# Fitting an antibody to the loops of a plasmid stabilization protein

A surface that mixes greasy side chains with exposed backbone poses a chemical problem: a binder has to cover the nonpolar parts without leaving polar groups stranded away from water. This site, on a plasmid stabilization protein from the Parcubacteria group, is such a surface. It combines the N-terminus, part of a helix, a largely nonpolar loop and neighbouring strand residues.

Target sequence: MTRIFFRPKALAGLGVAPRKYQLIINEAIRILEQGLFPPHTKKLEDSMDGYRTRVGRWRILFTLKSGEIEVVDIFLKKGKSDYKRRY

Starting antibody Fv: VH: QVQLQQSGDDLVKPGASVKLSCKASGYTFTDHHIDWIKQRPGQGLEWIGRINPKSGTTYYNEIFKGKATLTVDISSSTAYIQLSSLSSEDSAVYFCARIIRYKQALGYWGQGTSVTVSS VL: DIQMTQSPASLSASVGETVTITCRTSGDSNGMMAWYQQKQGKSPQLLVYNAKNLADGVPSRFSGSGSVTQYTLKISSLQPEDFGNYYCQHLYHESVTFGGGTKVEIK

Predicted structure:
């Protein structure tokens, strides 16, 4: 089981998500805890250890470093996004 | 070192059941899933299912529902597959395997157990 | 459920040749393709994970590439020990799918 760390802005983003998406995002986090990637997870080529999981228009940004996950941001995508700025 | 040691080969009669074992060592058993894979003679790899030893949660390939039952014994760090109502189509090598975290790949494999169903 | 088509089903090659094996998927695999080698009578061995990363101890003559729905395994300068069966694989937390396999034989 992997311990997952959340940055404050990720917790804030989760808190403002509609209840339906909070449940789906929490399930994605549970999958990460088990050492797996949720559906629609992609490595970000412009990030050293950055990944993005897509849930509808919502995004979960996280890093994987030395076997540990840090959830950097959770946000509603509003068109073209600059993921690098959010790290 | 991660090791998965499987039980010995079995010769069984049609209609019977068999229970195969996979003993894990070199890691914390409850921290990782165990997957099971079937391979018929001269044929490819077929995923049977996955079990989470901590929760007992199972995931099955649809075609093996009703055929295979996955269980664990945490105290002995052993995973099991029970195959029921055996027929000649169940004659195969059965592997247990474990994912490498976040690599989405089965990096550790048991040696396989051959099950032969004969009349 | 992701469907996978692996091609070719078999190929013959000489030592020193370069061969490629392809997997096509029915949906976006997000670069989460793995490749295995299986020699007769043995367990599969991981070669490549996440489409292009070599597993520990795998010779650099093996390489993986691809994205979205098409992935390739390339074996440059085939060696005698490279003959055998190869499988692609896609994995989710709730399911695993293998390609049909490719038998690589000595010409």
């Amino acid at each position: 089981m992997t311990r997952i760390f959340f940055r404050p802005k990720a917790l804030a983003g989760l808190g403002v998500a509609p209840r339906k998406y909070q449940l789906i995002i929490n399930e994605a986090i549970r999958i990460l805890e088990q050492g797996l990637f949720p559906p629609h997870t992609k490595k970000l080529e412009d990030s050293m250890d950055g990944y993005r999981t897509r849930v509808g228009r919502w995004r979960i940004l996280f890093t994987l470093k030395s076997g540990e996950i840090e959830v950097v941001d959770i946000f509603l995508k509003k068109g073209k996004s600059d993921y690098k700025r959010r790290y | 070192q991660v090791q998965l040691q499987q039980s010995g080969d079995d010769l069984v009669k049609p209609g019977a059941s068999v229970k195969l074992s996979c003993k894990a060592s070199g890691y914390t058993f409850t921290d990782h899933h165990i997957d099971w894979i079937k391979q018929r003679p001269g044929q490819g790899l077929e995923w049977i299912g996955r079990i989470n030893p901590k929760s007992g949660t199972t995931y099955y390939n649809e075609i093996f529902k009703g055929k295979a039952t996955l269980t664990v014994d945490i105290s002995s760090s052993t995973a099991y597959i029970q195959l029921s109502s055996l027929s000649s189509e169940d004659s195969a090598v059965y592997f247990c395997a474990r994912i490498i975290r976040y690599k989405q790949a089965l990096g550790y494999w048991g040696q396989g157990t051959s099950v032969t169903v004969s009349s | 459920d992701i469907q996978m088509t692996q091609s070719p089903a078999s190929l013959s090659a000489s030592v020193g040749e370069t061969v490629t094996i392809t997997c096509r998927t029915s949906g976006d695999s997000n670069g989460m393709m793995a490749w295995y080698q299986q020699k007769q009578g043995k367990s599969p061995q991981l070669l490549v994970y996440n489409a292009k990363n070599l597993a520990d101890g795998v010779p650099s003559r093996f390489s993986g590439s691809g994205s979205v729905t098409q992935y390739t395994l390339k074996i440059s300068s085939l060696q005698p020990e490279d003959f055998g069966n190869y499988y692609c694989q896609h994995l989710y937390h709730e399911s695993v799918t293998f390609g049909g396999g490719t038998k690589v034989e000595i010409k």

Structures and outcomes alike come from a prediction model, and nothing is measured in the lab. Antibody residues carry H: or L: for the heavy or light chain, target residues have no prefix, and numbering is sequential along each chain. Each variant is compared with the parent sequence, the best design so far.

Variant 1. H:Tyr102→Glu, in CDR-H3, is predicted to be very harmful. The tyrosine lies against Thr2, Leu32, Gly35, Leu36, Phe37, Leu64 and Ile69, and hydrogen-bonds to Thr2 and the backbones of Leu32 and Gly35. The variant has no reliable docked structure, plausibly because a carboxylate is costly to bury among these mostly nonpolar neighbours.

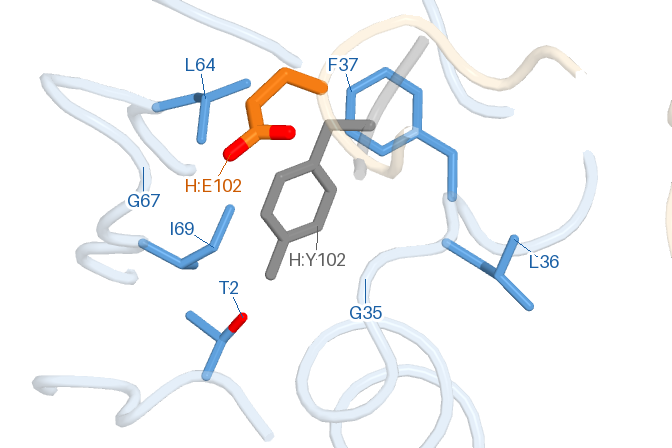
H:Tyr102→Glu overlaid on the parent pose, with the old side chain gray, the new one orange, and target residues including Phe37 and Leu64 blue. Dashes in these pictures mark polar contacts in a single prediction; a bond that most other predictions lack is treated as absent in the text.

Variant 2. H:Asp31→Asn, H:Lys54→Trp, H:Tyr102→Arg and L:Leu91→Ile together give a large predicted loss. In the parent, H:Asp31 and H:Lys54 meet Met1, while L:Leu91 grazes Leu36. The model cannot place the variant with confidence. Losing the tyrosine is a likely cause, but this combination cannot single it out.

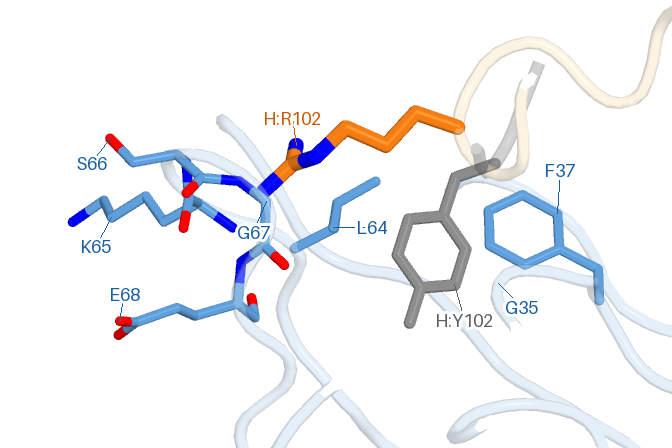
H:Tyr102→Arg overlaid on the parent pose, near Gly35, Phe37 and Leu64.

Variant 3. With H:Tyr102→Arg alone, the modelled interaction gets much weaker. No dependable pose remains, so this mutation is damaging without the other three. Arginine is long and can donate hydrogen bonds, but its flexible, charged side chain probably substitutes poorly for an aromatic ring.

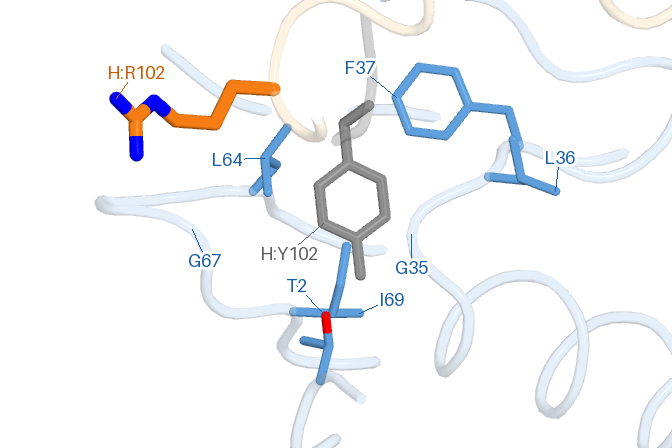
H:Tyr102→Arg overlaid on the parent pose, among Thr2, Phe37, Leu64 and Ile69.

Variant 4. H:Ile99→Pro, H:Arg101→Gln, H:Tyr102→Pro and L:Met32→Ile are predicted to be very harmful as a set. Besides removing the tyrosine, they replace the residues resting on Leu36 (H:Ile99), Gly35 (H:Arg101) and Phe37 (L:Met32). The new contacts are uncertain. Prolines restrict the backbone and lack an amide hydrogen, so they may also distort CDR-H3.

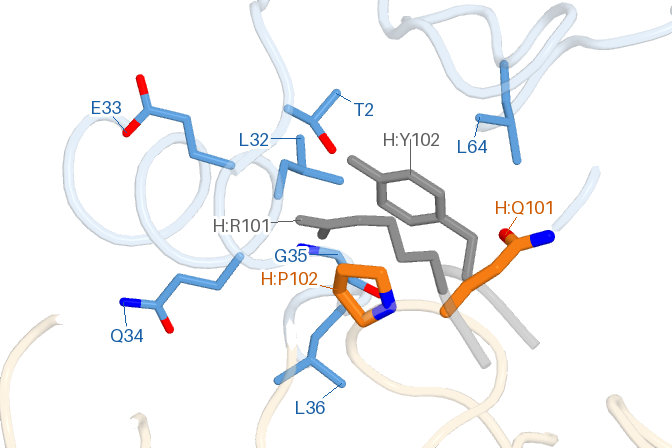
H:Tyr102→Pro and H:Arg101→Gln overlaid on the parent pose, beside Thr2, Leu32 and Gly35.

Variant 5. L:His93→Pro, in CDR-L3, brings a predicted gain and joins the parent sequence. The histidine has no steady partner, whereas proline rests against Ile31 on the target helix. Its nonpolar ring probably suits that hydrocarbon side chain better than a polar imidazole does.

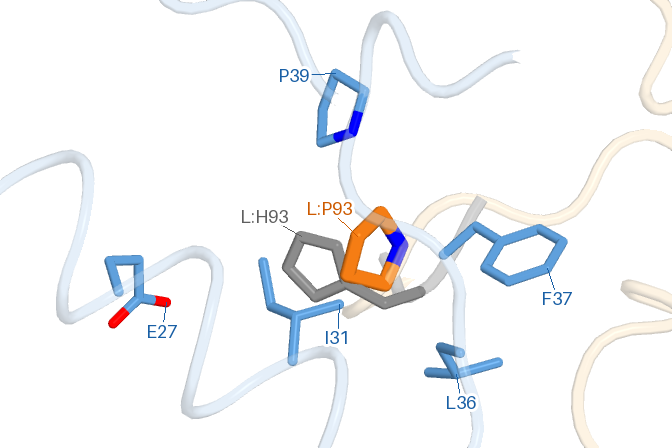
L:His93→Pro with Glu27, Ile31 and Leu36.

Variant 6. Combining H:Asn52→Asp, H:Tyr59→Gln, H:Tyr102→Met and L:Leu91→Ile makes the modelled interaction much weaker. In the parent, H:Asn52 brushes Met1, H:Tyr59 brushes Arg30 and Gln34, and L:Leu91 now sits against Leu36. No convincing pose emerges for the variant. Methionine is nonpolar but lacks the tyrosine's ring and hydroxyl, which may matter, though the other mutations could contribute.

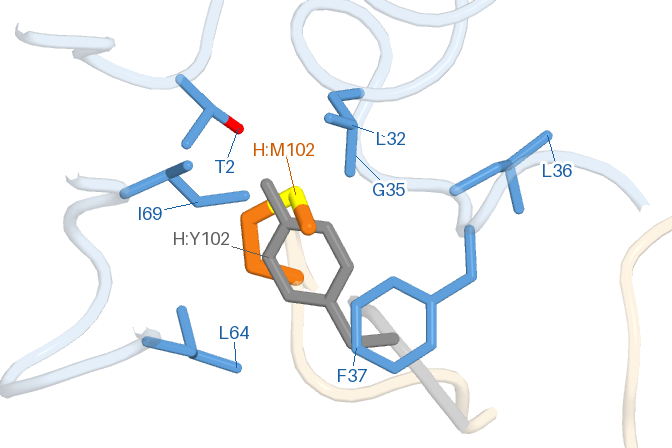
H:Tyr102→Met among Thr2, Leu32, Phe37 and Ile69.

Variant 7. H:Asp31→Gly, H:His33→Trp, H:Tyr59→Asp and L:Asn30→Arg produce a large predicted loss. Beforehand, H:Asp31 bonds to the Met1 backbone, H:His33 leans on Gln34, H:Tyr59 skims the helix, and L:Asn30 skims His40, Thr41 and Lys42. Afterwards, the antibody's placement is unresolved. A bulky tryptophan or a positive charge near Lys42 could be responsible, but neither is isolated.

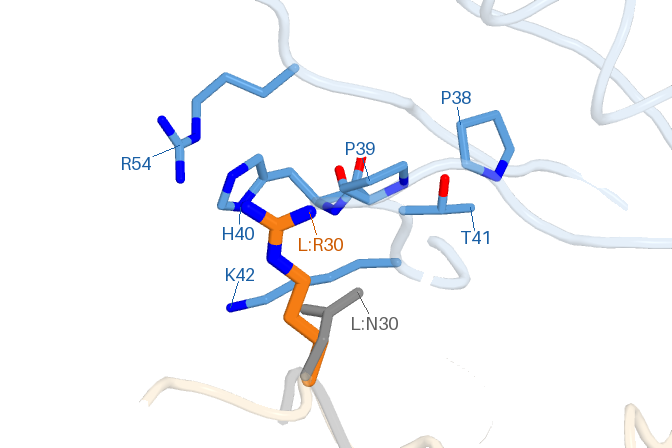
L:Asn30→Arg overlaid on the parent pose, near His40, Lys42 and Arg54.

Variant 8. H:Asp31→Gly alone, in CDR-H1, is predicted to be harmless but no improvement, so the parent stays. The hydrogen bond to the Met1 backbone gives way to a glancing contact. That bond appears dispensable, and this mutation by itself does not explain the previous loss.

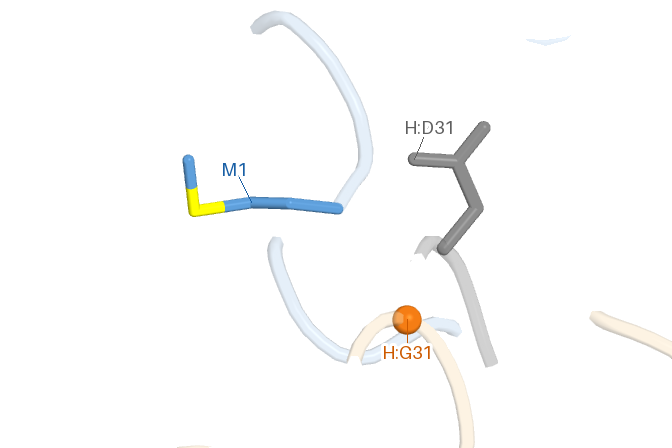
H:Asp31→Gly beside Met1.

Variant 9. H:Tyr102→His leaves the modelled interaction far weaker. Of the tyrosine's broad packing and hydrogen bonding, only contact with Leu64 survives. Aromaticity alone seems insufficient: the smaller, more polar ring probably cannot both fill the space and reach the polar partners.

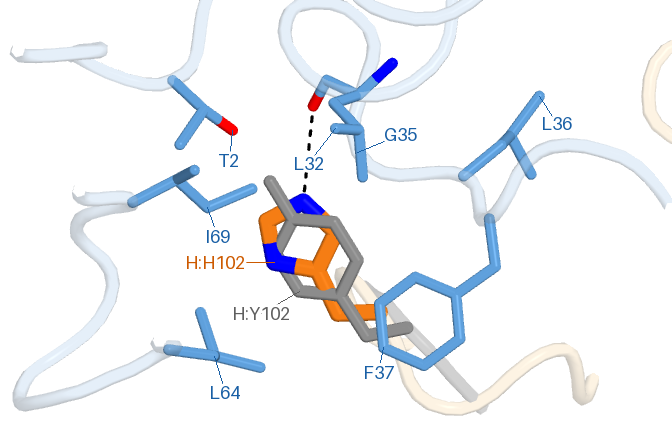
H:Tyr102→His with Thr2, Leu32, Phe37 and Leu64.

Variant 10. H:Tyr59→Arg, H:Arg101→Tyr, H:Gln104→Arg and L:Pro93→Thr add up to a large predicted loss. In the parent, H:Arg101 covers Met1 and Gly35, H:Gln104 covers Leu36 and Phe37, and L:Pro93 meets Ile31, while H:Tyr59 is peripheral. With so much changed and no trustworthy pose, the cause cannot be assigned.

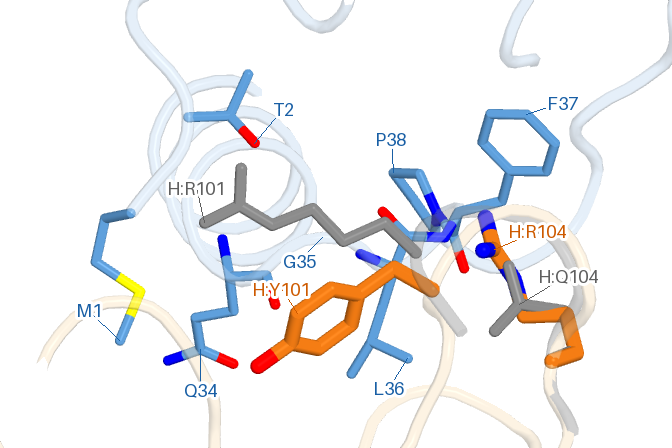
H:Arg101→Tyr and H:Gln104→Arg overlaid on the parent pose, near Met1, Gly35, Leu36 and Phe37.

Variant 11. H:Gln104→Val, in CDR-H3, is predicted to be very harmful. Glutamine lies against Leu36 and Phe37, so a hydrophobic replacement looks reasonable, yet the model finds no secure pose. Valine's branching may crowd the loop. It also lacks a side-chain amide, and in the starting design this glutamine hydrogen-bonds to the Phe37 backbone.

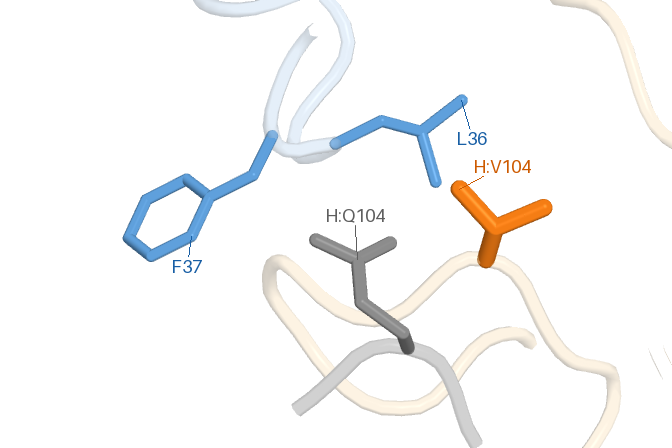
H:Gln104→Val beside Leu36 and Phe37.

Variant 12. H:Tyr59→Phe, in CDR-H2, leaves the modelled interaction about the same and is not kept. The tyrosine only grazes Arg30 and Gln34, and phenylalanine makes no lasting contact. The hydroxyl apparently adds little at this edge of the interface.

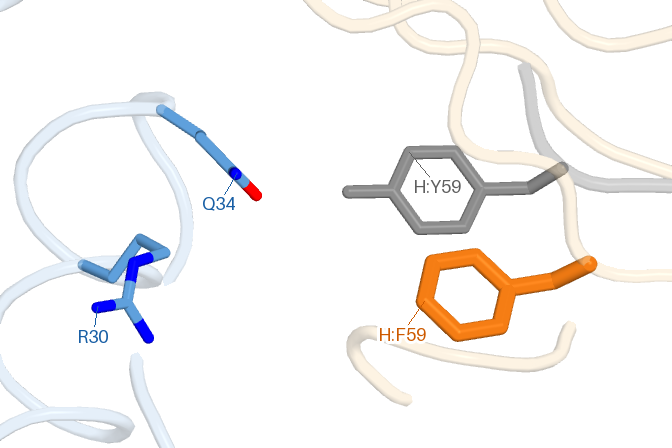
H:Tyr59→Phe near Arg30 and Gln34.

Variant 13. H:Arg101→Leu, in CDR-H3, causes a large predicted loss. Arginine lies along Met1 and Gly35, while the leucine variant cannot be docked reliably. Hydrocarbon alone seems inadequate here, perhaps because the position needs a longer side chain with a polar tip.

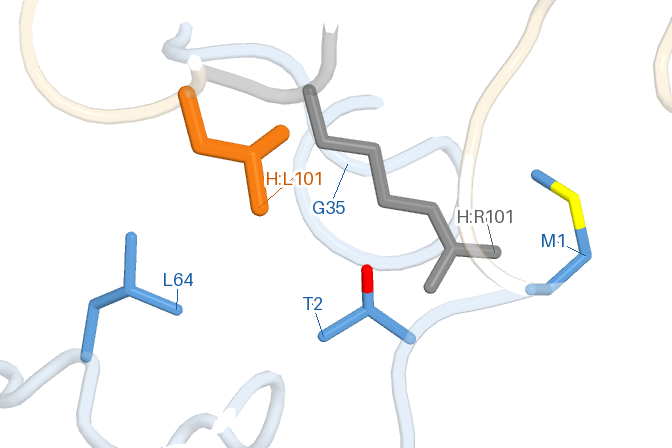
H:Arg101→Leu with Met1, Thr2, Gly35 and Leu64.

Variant 14. H:Arg101→Lys is predicted to be helpful and is carried forward. Lysine gives up the packing against Met1, keeps Gly35 and adds a hydrogen bond to Thr2. It preserves the positive charge, and its slimmer tip may fit more easily beside the start of the target chain.

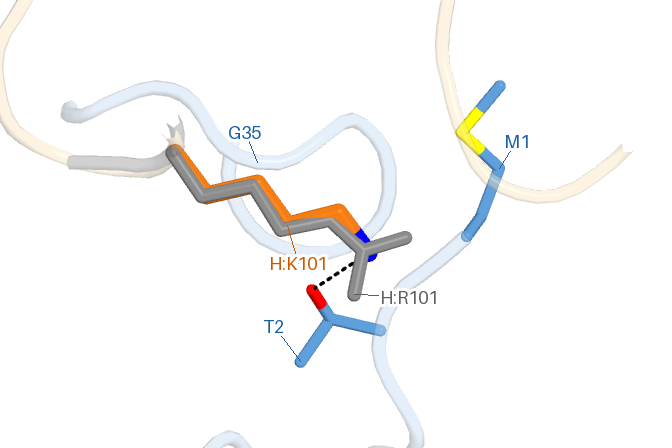
H:Arg101→Lys with Met1, Thr2 and Gly35.

Variant 15. With H:Asp31→Ser, H:Lys103→Tyr, H:Gln104→Asn and L:Pro93→Ile, the modelled interaction gets stronger, and all four enter the parent sequence. H:Ser31 turns a faint touch on Met1 into a hydrogen bond between backbones. Where H:Gln104 by now meets only Phe37, asparagine also covers Leu36 and bonds to the Phe37 backbone. L:Ile93 keeps Ile31 and reaches Gln34 and Leu36. Neither H:Lys103 nor H:Tyr103 has a steady contact. Elsewhere, H:His33 gains a hydrogen bond to Gln34, H:Lys101 gains one to the Met1 backbone, and L:Asn30 meets Pro39, while H:Asn52 loses Met1. The shorter amide and broader nonpolar contact may both help, but no single mutation can take the credit.

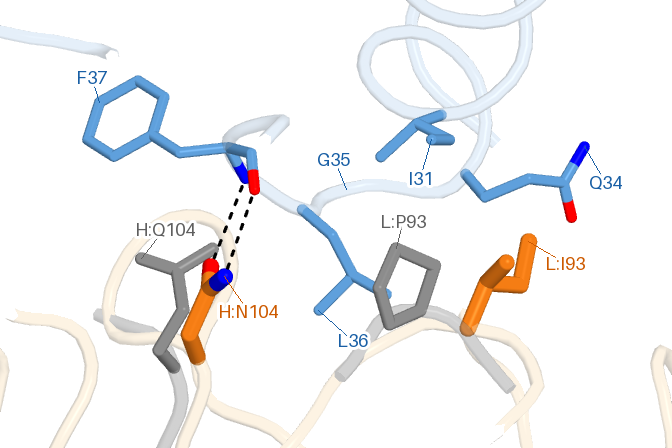
L:Pro93→Ile and H:Gln104→Asn with Ile31, Gln34, Leu36 and Phe37.

Variant 16. H:Tyr102→Gln results in a large predicted loss. The tyrosine's network, from Thr2 across the loop to Leu64 and Ile69, gives way to an uncertain pose. Glutamine can hydrogen-bond but presumably offers too little nonpolar surface, even with the improved contacts nearby.

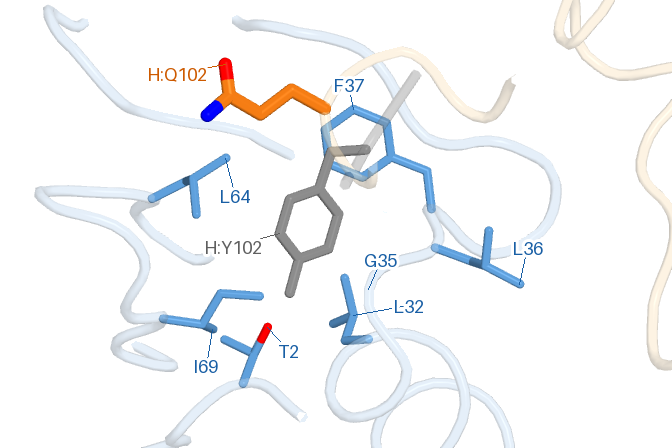
H:Tyr102→Gln overlaid on the parent pose, among Thr2, Leu32, Phe37 and Ile69.

Variant 17. H:Ser31→Asp, H:Lys101→Arg, L:Tyr92→Asn and L:Glu94→Arg are predicted to be harmful, though less severely, and the parent stands. H:Asp31 keeps the backbone bond to Met1. H:Arg101 retains Thr2 and Gly35 but loses its bond to Met1, and L:Asn92 trades packing on Pro39 for a light touch on Leu36. L:Arg94 removes a negative charge near Glu27 without finding a steady partner. The lost contacts may outweigh any relief from repulsion.

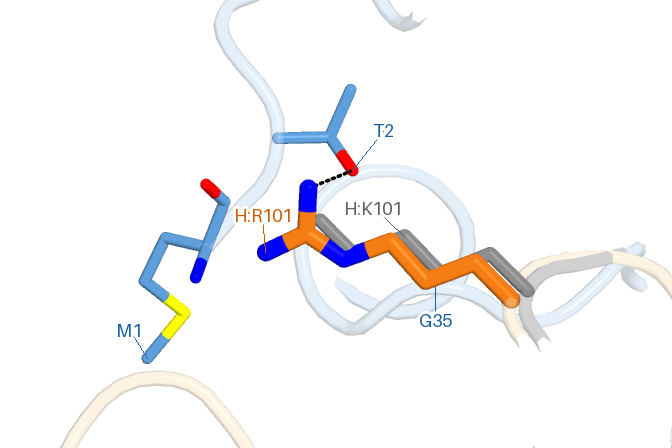
H:Lys101→Arg beside Met1, Thr2 and Gly35.

The best design overall is variant 15, with a confidently modelled interface and a large predicted gain over the start. It carries H:Asp31→Ser, H:Arg101→Lys, H:Lys103→Tyr, H:Gln104→Asn and L:His93→Ile.

Final sequence: VH: QVQLQQSGDDLVKPGASVKLSCKASGYTFTSHHIDWIKQRPGQGLEWIGRINPKSGTTYYNEIFKGKATLTVDISSSTAYIQLSSLSSEDSAVYFCARIIKYYNALGYWGQGTSVTVSS VL: DIQMTQSPASLSASVGETVTITCRTSGDSNGMMAWYQQKQGKSPQLLVYNAKNLADGVPSRFSGSGSVTQYTLKISSLQPEDFGNYYCQHLYIESVTFGGGTKVEIK

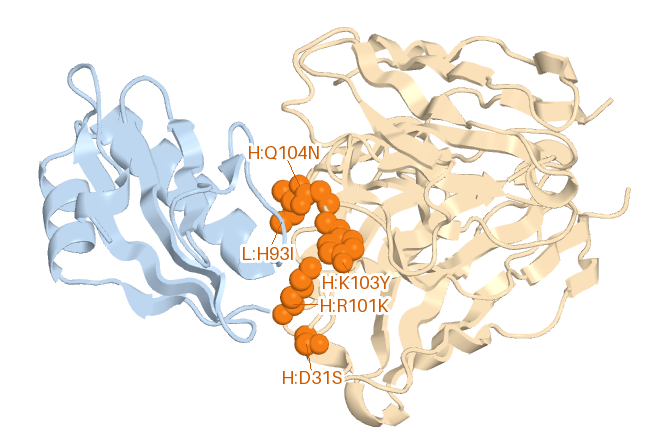
The final complex, with the target pale blue, the antibody pale orange, and side chains that differ from the start as orange spheres.

The predictions favor a binder centred on H:Tyr102, which combines broad packing among Leu32, Leu36, Phe37, Leu64 and Ile69 with hydrogen bonds to Thr2 and the target backbone. Beside it, they favor a long, positive hydrogen-bond donor at H:101, lysine over arginine, and an amide at H:104 against Leu36 and Phe37. A nonpolar residue at L:93 covers Ile31. Around this core, H:His33 meets Gln34, H:Ile99 and L:Leu91 meet Leu36, and L:Met32, L:Tyr92 and L:Asn30 follow the loop from Phe37 to His40, although none is tested alone.

H:31 tolerates glycine and H:59 tolerates phenylalanine. The changes to avoid, according to the predictions, are replacing H:Tyr102, even with histidine, and swapping the polar ends of H:101 or H:104 for plain hydrocarbon. The favored designs cover this site's nonpolar side chains while offering hydrogen bonds to the backbone between them.